The target is Regulator of RpoS, from Candidatus Brocadiales.

Target sequence: MKLKAIVLEDNDSLRTLIYGILKDRGYEVHAFSEPFLSPLCHDREFPCPEGHTCPNIIITDIDMPNMTGFEFIEYQKSKGCKIQNIGIMSGRWTSENIKHAKRLACHMFNKPFKIGEVKKWLDECEKELDRNSKLIDMQTSC

Starting minibinder: MSEEERDIAEVLRLFARLLDDDRLVTDEDLAEFSEAANRVIRNYSPEAIERLRRAMDAYFRAFLAR

The predicted pose of the binder on its target:
Amino acid sequence: MKLKAIVLEDNDSLRTLIYGILKDRGYEVHAFSEPFLSPLCHDREFPCPEGHTCPNIIITDIDMPNMTGFEFIEYQKSKGCKIQNIGIMSGRWTSENIKHAKRLACHMFNKPFKIGEVKKWLDECEKELDRNSKLIDMQTSC
Amino acid sequence: MSEEERDIAEVLRLFARLLDDDRLVTDEDLAEFSEAANRVIRNYSPEAIERLRRAMDAYFRAFLAR
């Protein structure tokens, strides 16, 4: 099955860059300028699905016009999503936002950042996702 | 080299720069890329835009094959 990723970023160029990196790694990528538009996308099951299309990766900006990246993550978790690989981007990390990101166990990216940092983080996420798949196989193959 | 080809090449140059693992992706770099990309989108045919898109996809594939 294809891994799924959500990208929420208002800057068109940065969104395109992150989308391309994920797409080339084989992800099914859903990229939006803001989370408010996604619940009404009839052509997309995500993030409007009935809770069984939880993404494997979320990469989001904090500051978006109608809903913050934190609000989006909390909304997904309230719908039963148990995502653990969440990356949050900001050019300004306040103490309140750092505390919030730590509570949600999110990886923090400081803008500006290097593309190598995103690639390294994705490598770590994919190792965790592969490890979890093997644990599930061990539990079911007895 | 035609003006179209020169404009497309500039977008690809700026895009390849964004793919440098060791370079910070700054607001200035993103804006420079966006301005160049928008110039192609505004001034040329859908075929030229699709050719640009395919070239960018090829850069991603080459970048990640390392």

Nothing here comes from a binding experiment; every structure and every outcome is a computed prediction.

Problem: Does the substitution L30I bring about stronger predicted binding than that of the starting binder?

Solution: No, predicted binding weakens greatly. Leu30, in the binder's second helix, rests against target Ser13 and Leu14, and its backbone hydrogen-bonds to Ser13. With isoleucine, the binder has no reliable placement on the target. Both side chains are hydrophobic and equal in size, so branching next to the backbone is probably the trouble. The start remains the working design.

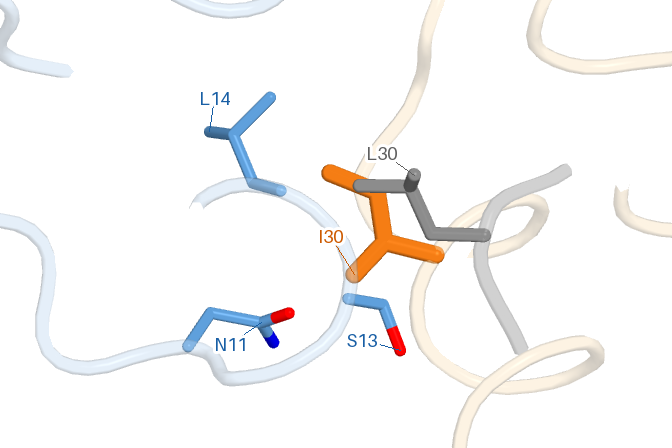
L30I beside target Asn11, Ser13 and Leu14, with the old side chain gray, the new one orange and target residues blue. Here and below, any dashes link polar atoms that lie close in one sampled model; some don't hold up in repeat predictions, and the text doesn't count them.

Problem: Up, down or flat: how does the variant with D21L, L30G and R61Y affect predicted binding?

Solution: Far down, with no dependable bound structure. In the binder's loop, Asp21 hydrogen-bonds backbone to backbone with target Gly116 and forms a salt bridge with Lys119, which leucine cannot do. Glycine removes the Leu30 side chain, while Arg61 in the third helix only grazes target Asp24 to begin with. The first two losses are plausible causes, but neither is isolated.

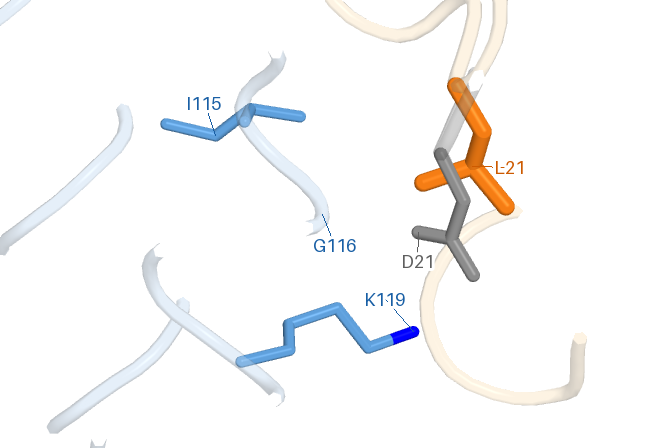
D21L beside target Ile115, Gly116 and Lys119.

Problem: Is the V25I variant worth pursuing for binding?

Solution: Not for binding, which is predicted to stay about the same. Binder Val25, in the loop, contacts target Leu17 and Ile115 and shares a backbone hydrogen bond with Phe113. Isoleucine loses Leu17 but preserves the other two interactions, which may be why it is tolerated. The working design keeps valine.

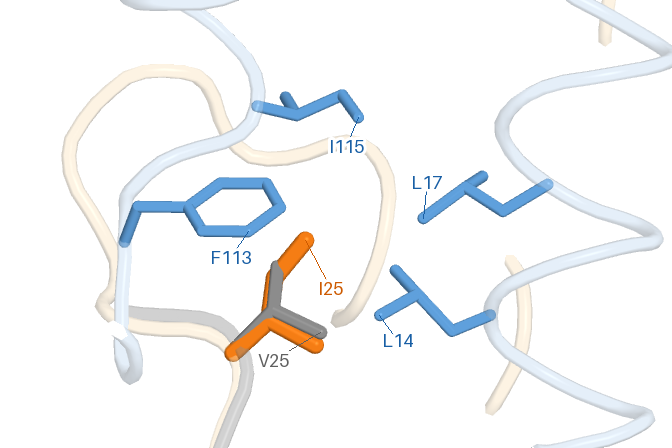
V25I among target Leu14, Leu17, Phe113 and Ile115.

Problem: Before L30F and L64P go on the order sheet together, do they hurt binding?

Solution: Yes, predicted binding suffers badly, and no convincing complex forms. Phenylalanine may be too bulky for the place Leu30 occupies. Proline removes the leucine that meets target Asp24 and Lys119, and it may also distort the end of the binder's third helix.

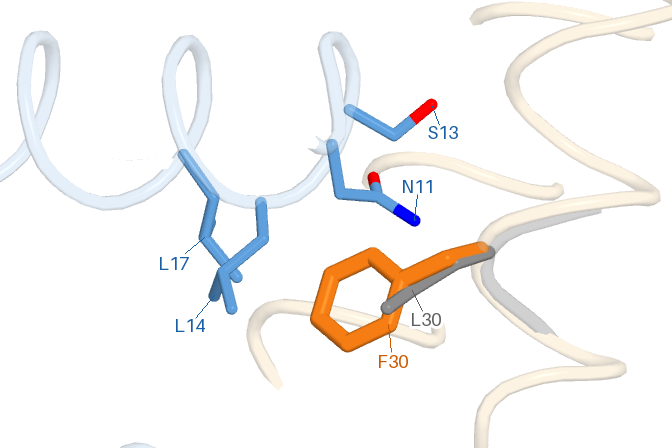
L30F beside target Asn11, Ser13, Leu14 and Leu17.

Problem: Does the combination of L24E, L30T and L64R hurt or help binding?

Solution: It hurts in the prediction, and the binder's position becomes uncertain. Three interface leucines turn polar or charged, including loop residue Leu24, which lies along target Pro112, Phe113 and Lys114. Lost hydrophobic packing is a reasonable explanation, though each substitution's share is unknown.

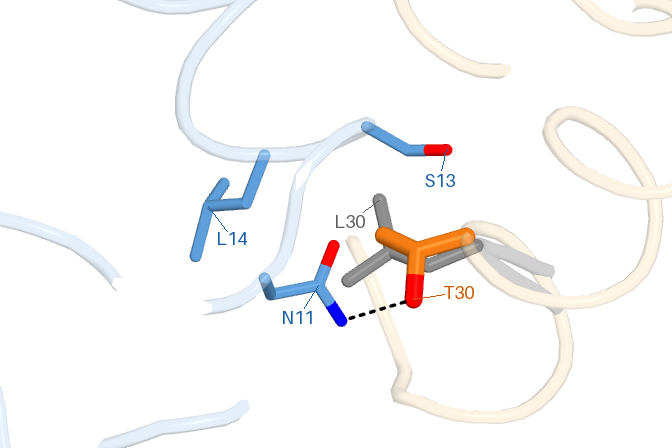
L30T beside target Asn11, Ser13 and Leu14.

Problem: How do L14A, R23G and R61D rate as a joint modification to the binder?

Solution: Harmful to predicted binding, most likely, and no trustworthy pose emerges. The old contacts explain little. The binder's own Leu14, in the first helix, has no steady target partner, loop residue Arg23 skims target residues 113 to 115, and Arg61 skims target Asp24. A less stable fold, or repulsion between the new Asp61 and target Asp24, could contribute.

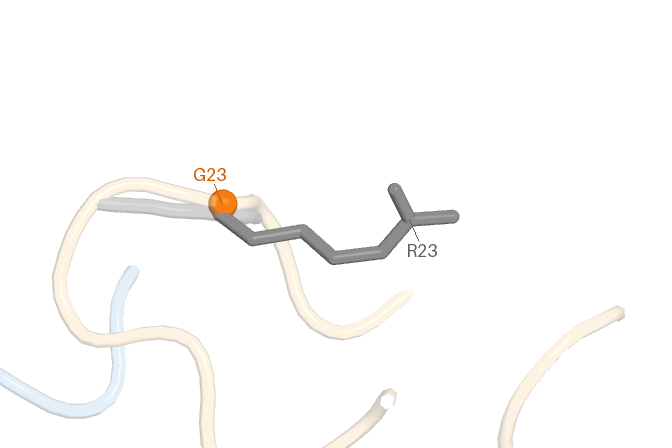
R23G, with no target residue near enough to draw.

Problem: Do D21E and S34G bring about stronger binding than that of the working design?

Solution: Yes, much stronger binding is predicted. Binder Glu21 keeps the salt bridge to target Lys119 and the contact with Gly116, though the backbone hydrogen bond goes. In the second helix, where Ser34 only brushes target Ser13, Gly34 makes a backbone hydrogen bond to it, perhaps because glycine allows a closer approach. Binder Leu64 also reaches target Arg25, while binder Asp57 comes near the like charge of target Asp24. Neither substitution can claim the gain alone, and both enter the working design.

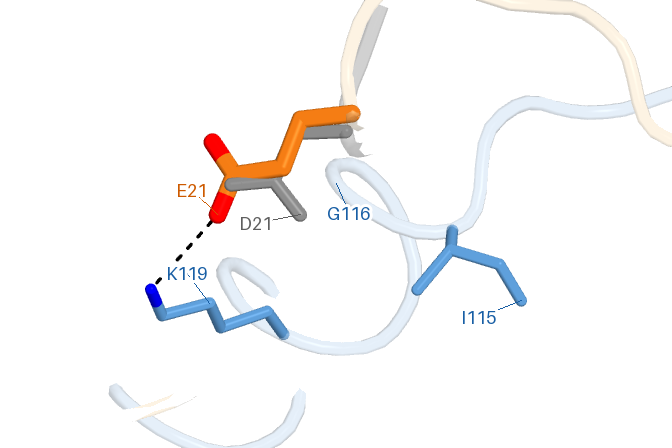
D21E beside target Ile115, Gly116 and Lys119.

Problem: Up, down or flat: where does F60N send predicted binding?

Solution: Far up. Phe60, in the binder's third helix, covers target Leu17, Gly20, Ile21 and Asp24, whereas asparagine meets only Gly20, so the local contacts do not explain the gain. Shifts elsewhere might. Binder Asn38 and Ile41 now reach target Phe36 and Leu37, and binder Asp57 no longer crowds target Asp24. Target Ile115 trades its contacts with binder Val25 and Phe63 for one with Glu21. Asn60 joins the working design.

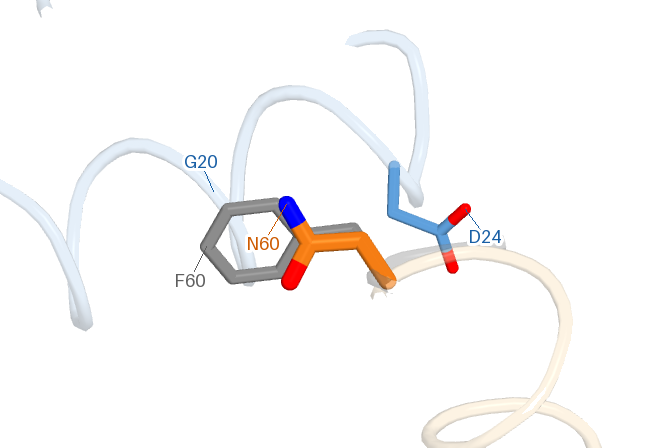
F60N near target Gly20 and Asp24, with the old binder laid onto the new pose.

Problem: Is the variant with R23Y and F63I worth pursuing?

Solution: No, it is predicted to bind far worse. Binder position 23 in the loop and position 63 in the third helix make only glancing contacts before and after, so the damage may be indirect. Binder Glu21, Leu24 and Val25 lose their packing against target Ile115, Lys114 and Leu17, respectively. A new hydrogen bond from Asn60 to target Asp24 apparently fails to compensate.

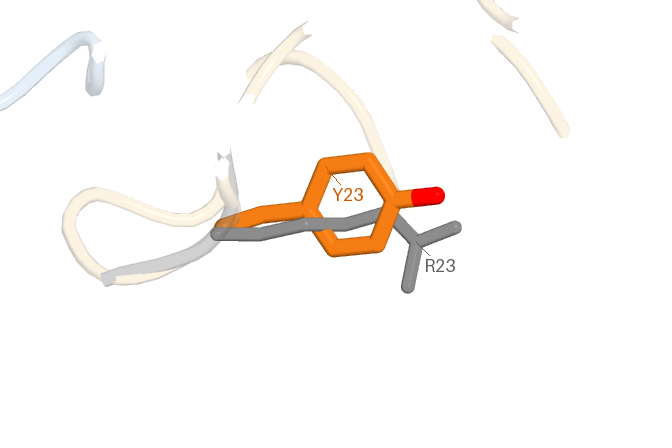
R23Y, with no target residue close enough to show.

Problem: Before we order R23V with L30Y, does the pair hurt binding?

Solution: Yes, predicted binding falls steeply, and the binder finds no settled position. Arg23 hardly reaches the target, so suspicion falls on tyrosine, whose large ring may not fit against target Ser13 and Leu14. An effect of valine on the loop cannot be excluded.

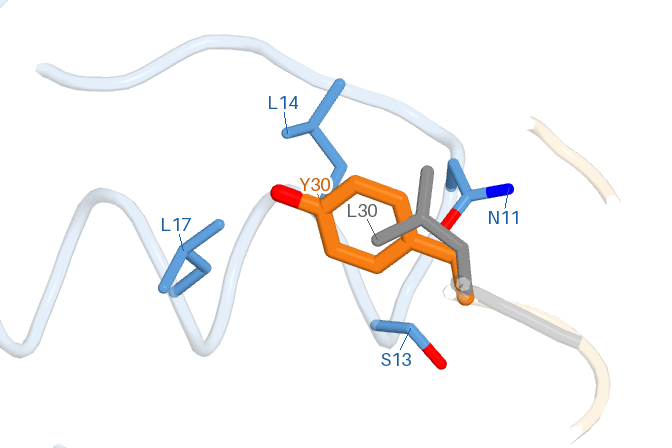
L30Y near target Asn11, Ser13, Leu14 and Leu17, with the variant laid onto the earlier design's pose.

Problem: Taken together, do L18A, R53M and L64Q hurt or help?

Solution: They hurt predicted binding severely, leaving the complex ill-defined. Alanine shortens Leu18, through which the binder's first helix leans on target Leu17. Glutamine puts a polar group where Leu64 meets target Ile21, Asp24 and Lys119. Arg53, in the third helix, only brushes target Pro39 and Leu40, so the leucines seem the likelier losses.

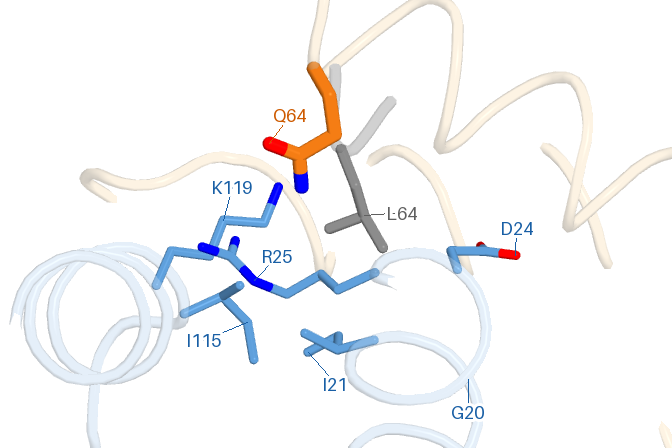
L64Q among target Gly20, Ile21, Asp24, Arg25, Ile115 and Lys119.

Problem: How would you rate the combination of N38L, R53K and D57Q?

Solution: Very harmful, by prediction. Asn38 in the binder's second helix contacts target Phe36, but Leu38 finds no steady partner. In the third helix, Lys53 has none either, and Gln57 just reaches target Asp24. Binder Leu64 also loses a backbone hydrogen bond to target Lys119. Other contacts are both gained and lost, and no single change clearly accounts for so large a drop.

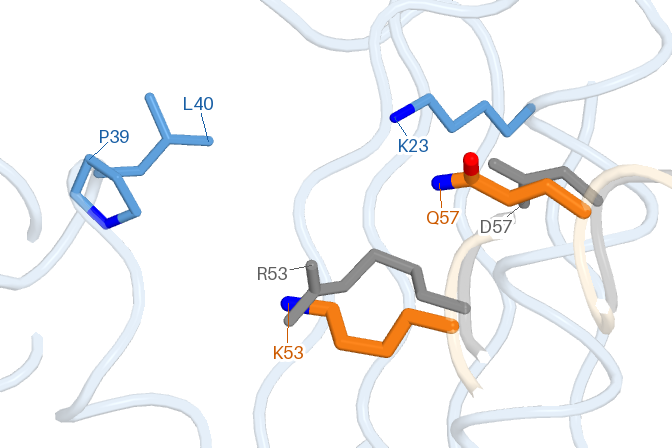
R53K and D57Q near target Lys23, Pro39 and Leu40.

Problem: Do L18Y and R66K give stronger binding than the working design has?

Solution: No, predicted binding weakens sharply, with no reliable arrangement of the two chains. Arg66, at the binder's end, makes only faint contact with target Lys119, and lysine preserves its charge. The likelier cause is a bulky tyrosine where Leu18 fits against target Leu17.

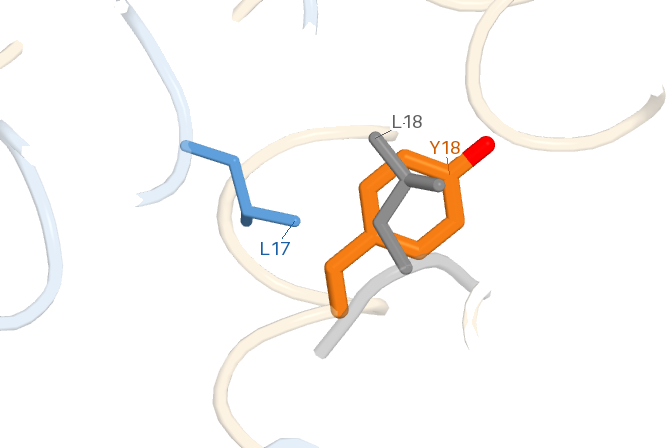
L18Y beside target Leu17.

Problem: Up, down or flat: what do F15L, N60F and L64S together do to predicted binding?

Solution: Up. The restored binder Phe60 again spans target Leu17, Gly20, Ile21 and Asp24, and Ser64 exchanges leucine's packing for a hydrogen bond to that Asp24. Position 15, in the first helix, only grazes target Leu17 with either side chain. Binder Leu19 and Phe63 gain target Ile21 and Val25 regains Ile115, although a few contacts go, including Asn38 with target Phe36. Since removing Phe60 helps in the earlier setting, its value may depend on neighbors such as residue 64, but no variant isolates this. All three substitutions enter the working design.

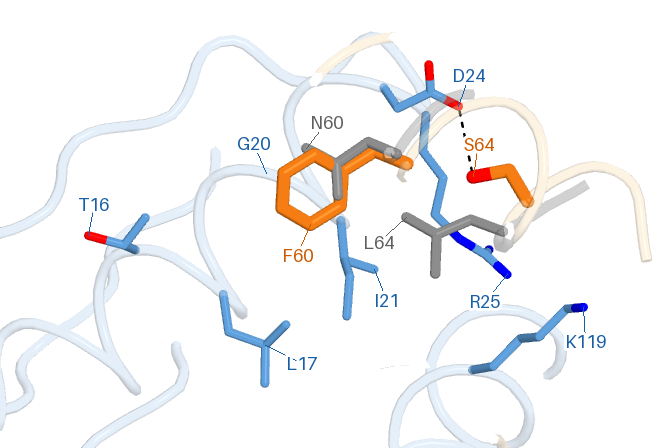
L64S and N60F among target residues including Leu17, Gly20, Ile21, Asp24 and Lys119.

Problem: Is the variant with D20L and L30G worth pursuing?

Solution: No, far worse binding is expected. Binder Gly30 keeps the backbone hydrogen bond to target Ser13 but loses the packing against Ser13 and Leu14. Loop position 20 scarcely meets target Ile115 either way. This suggests that the leucine side chain matters at position 30 beyond what the backbone provides.

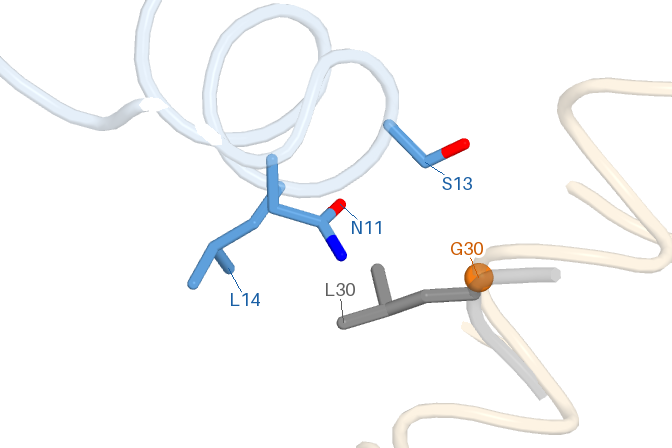
L30G beside target Asn11, Ser13 and Leu14.

Problem: Before L24D and I49V go on the order sheet, do they hurt binding?

Solution: No, the pair is predicted to be essentially neutral. Aspartate at binder position 24 keeps target Pro112, loses Phe113 and adds a salt bridge to Lys114, plausibly an even trade. Position 49, in the third helix, has no steady target contact with either residue. The working design stays as it is.

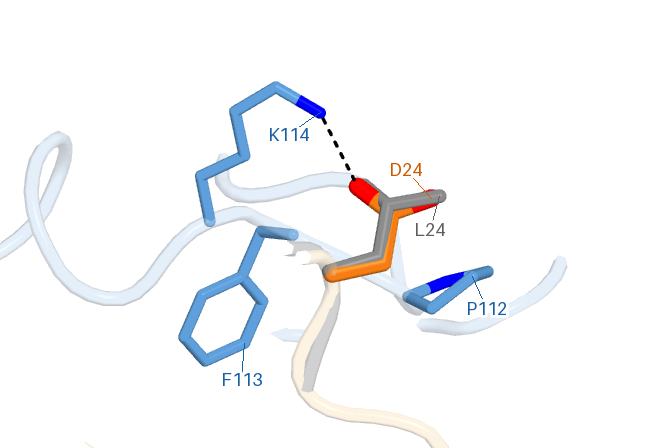
L24D beside target Pro112, Phe113 and Lys114.

The best design overall differs from the start by F15L, D21E, S34G and L64S. It is predicted to bind far better, and its interface is modelled with confidence.

Final sequence: MSEEERDIAEVLRLLARLLDEDRLVTDEDLAEFGEAANRVIRNYSPEAIERLRRAMDAYFRAFSAR

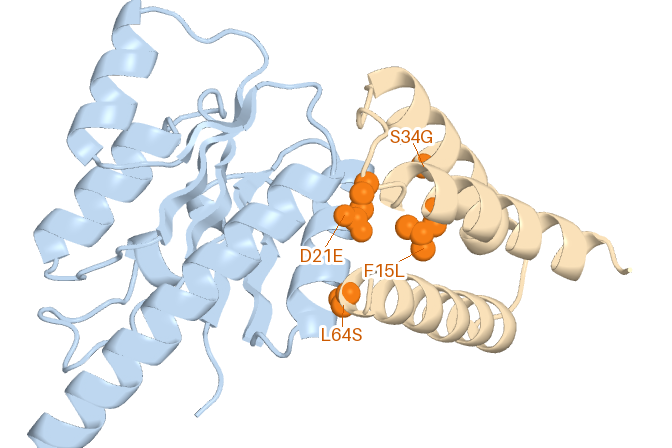
The final complex, with the target pale blue, the binder pale orange and side chains that differ from the start as orange spheres.

What, then, does this target want? The predictions favor hydrophobic cover for the target helix running from Ser13 to Ile21. Binder Leu18, Leu19, Val25 and Phe60 gather around target Leu17, while Leu19, Phe60 and Phe63 meet target Ile21. Position 60 seems to depend on its setting, since asparagine does much better there in a design carrying Phe15 and Leu64. The clearest preference is for leucine at binder position 30, against target Ser13 and Leu14, with Phe33 and the backbone of a small Gly34 also engaging Ser13.

Along target residues 112 to 119, the predictions favor an acidic side chain at binder position 21 to pair with Lys119, and valine or isoleucine at 25, with its backbone bonded to Phe113. Binder position 24 appears to accept either leucine for packing or aspartate for a salt bridge. At 64, serine offers a hydrogen bond to target Asp24.

Above all, the predictions argue against replacing Leu30: every variant that does so fares worse, even with isoleucine alone. Variants that replace Leu18 or Arg23, or put proline, arginine or glutamine at 64, also fare worse, though those warnings are less certain because each comes with other substitutions.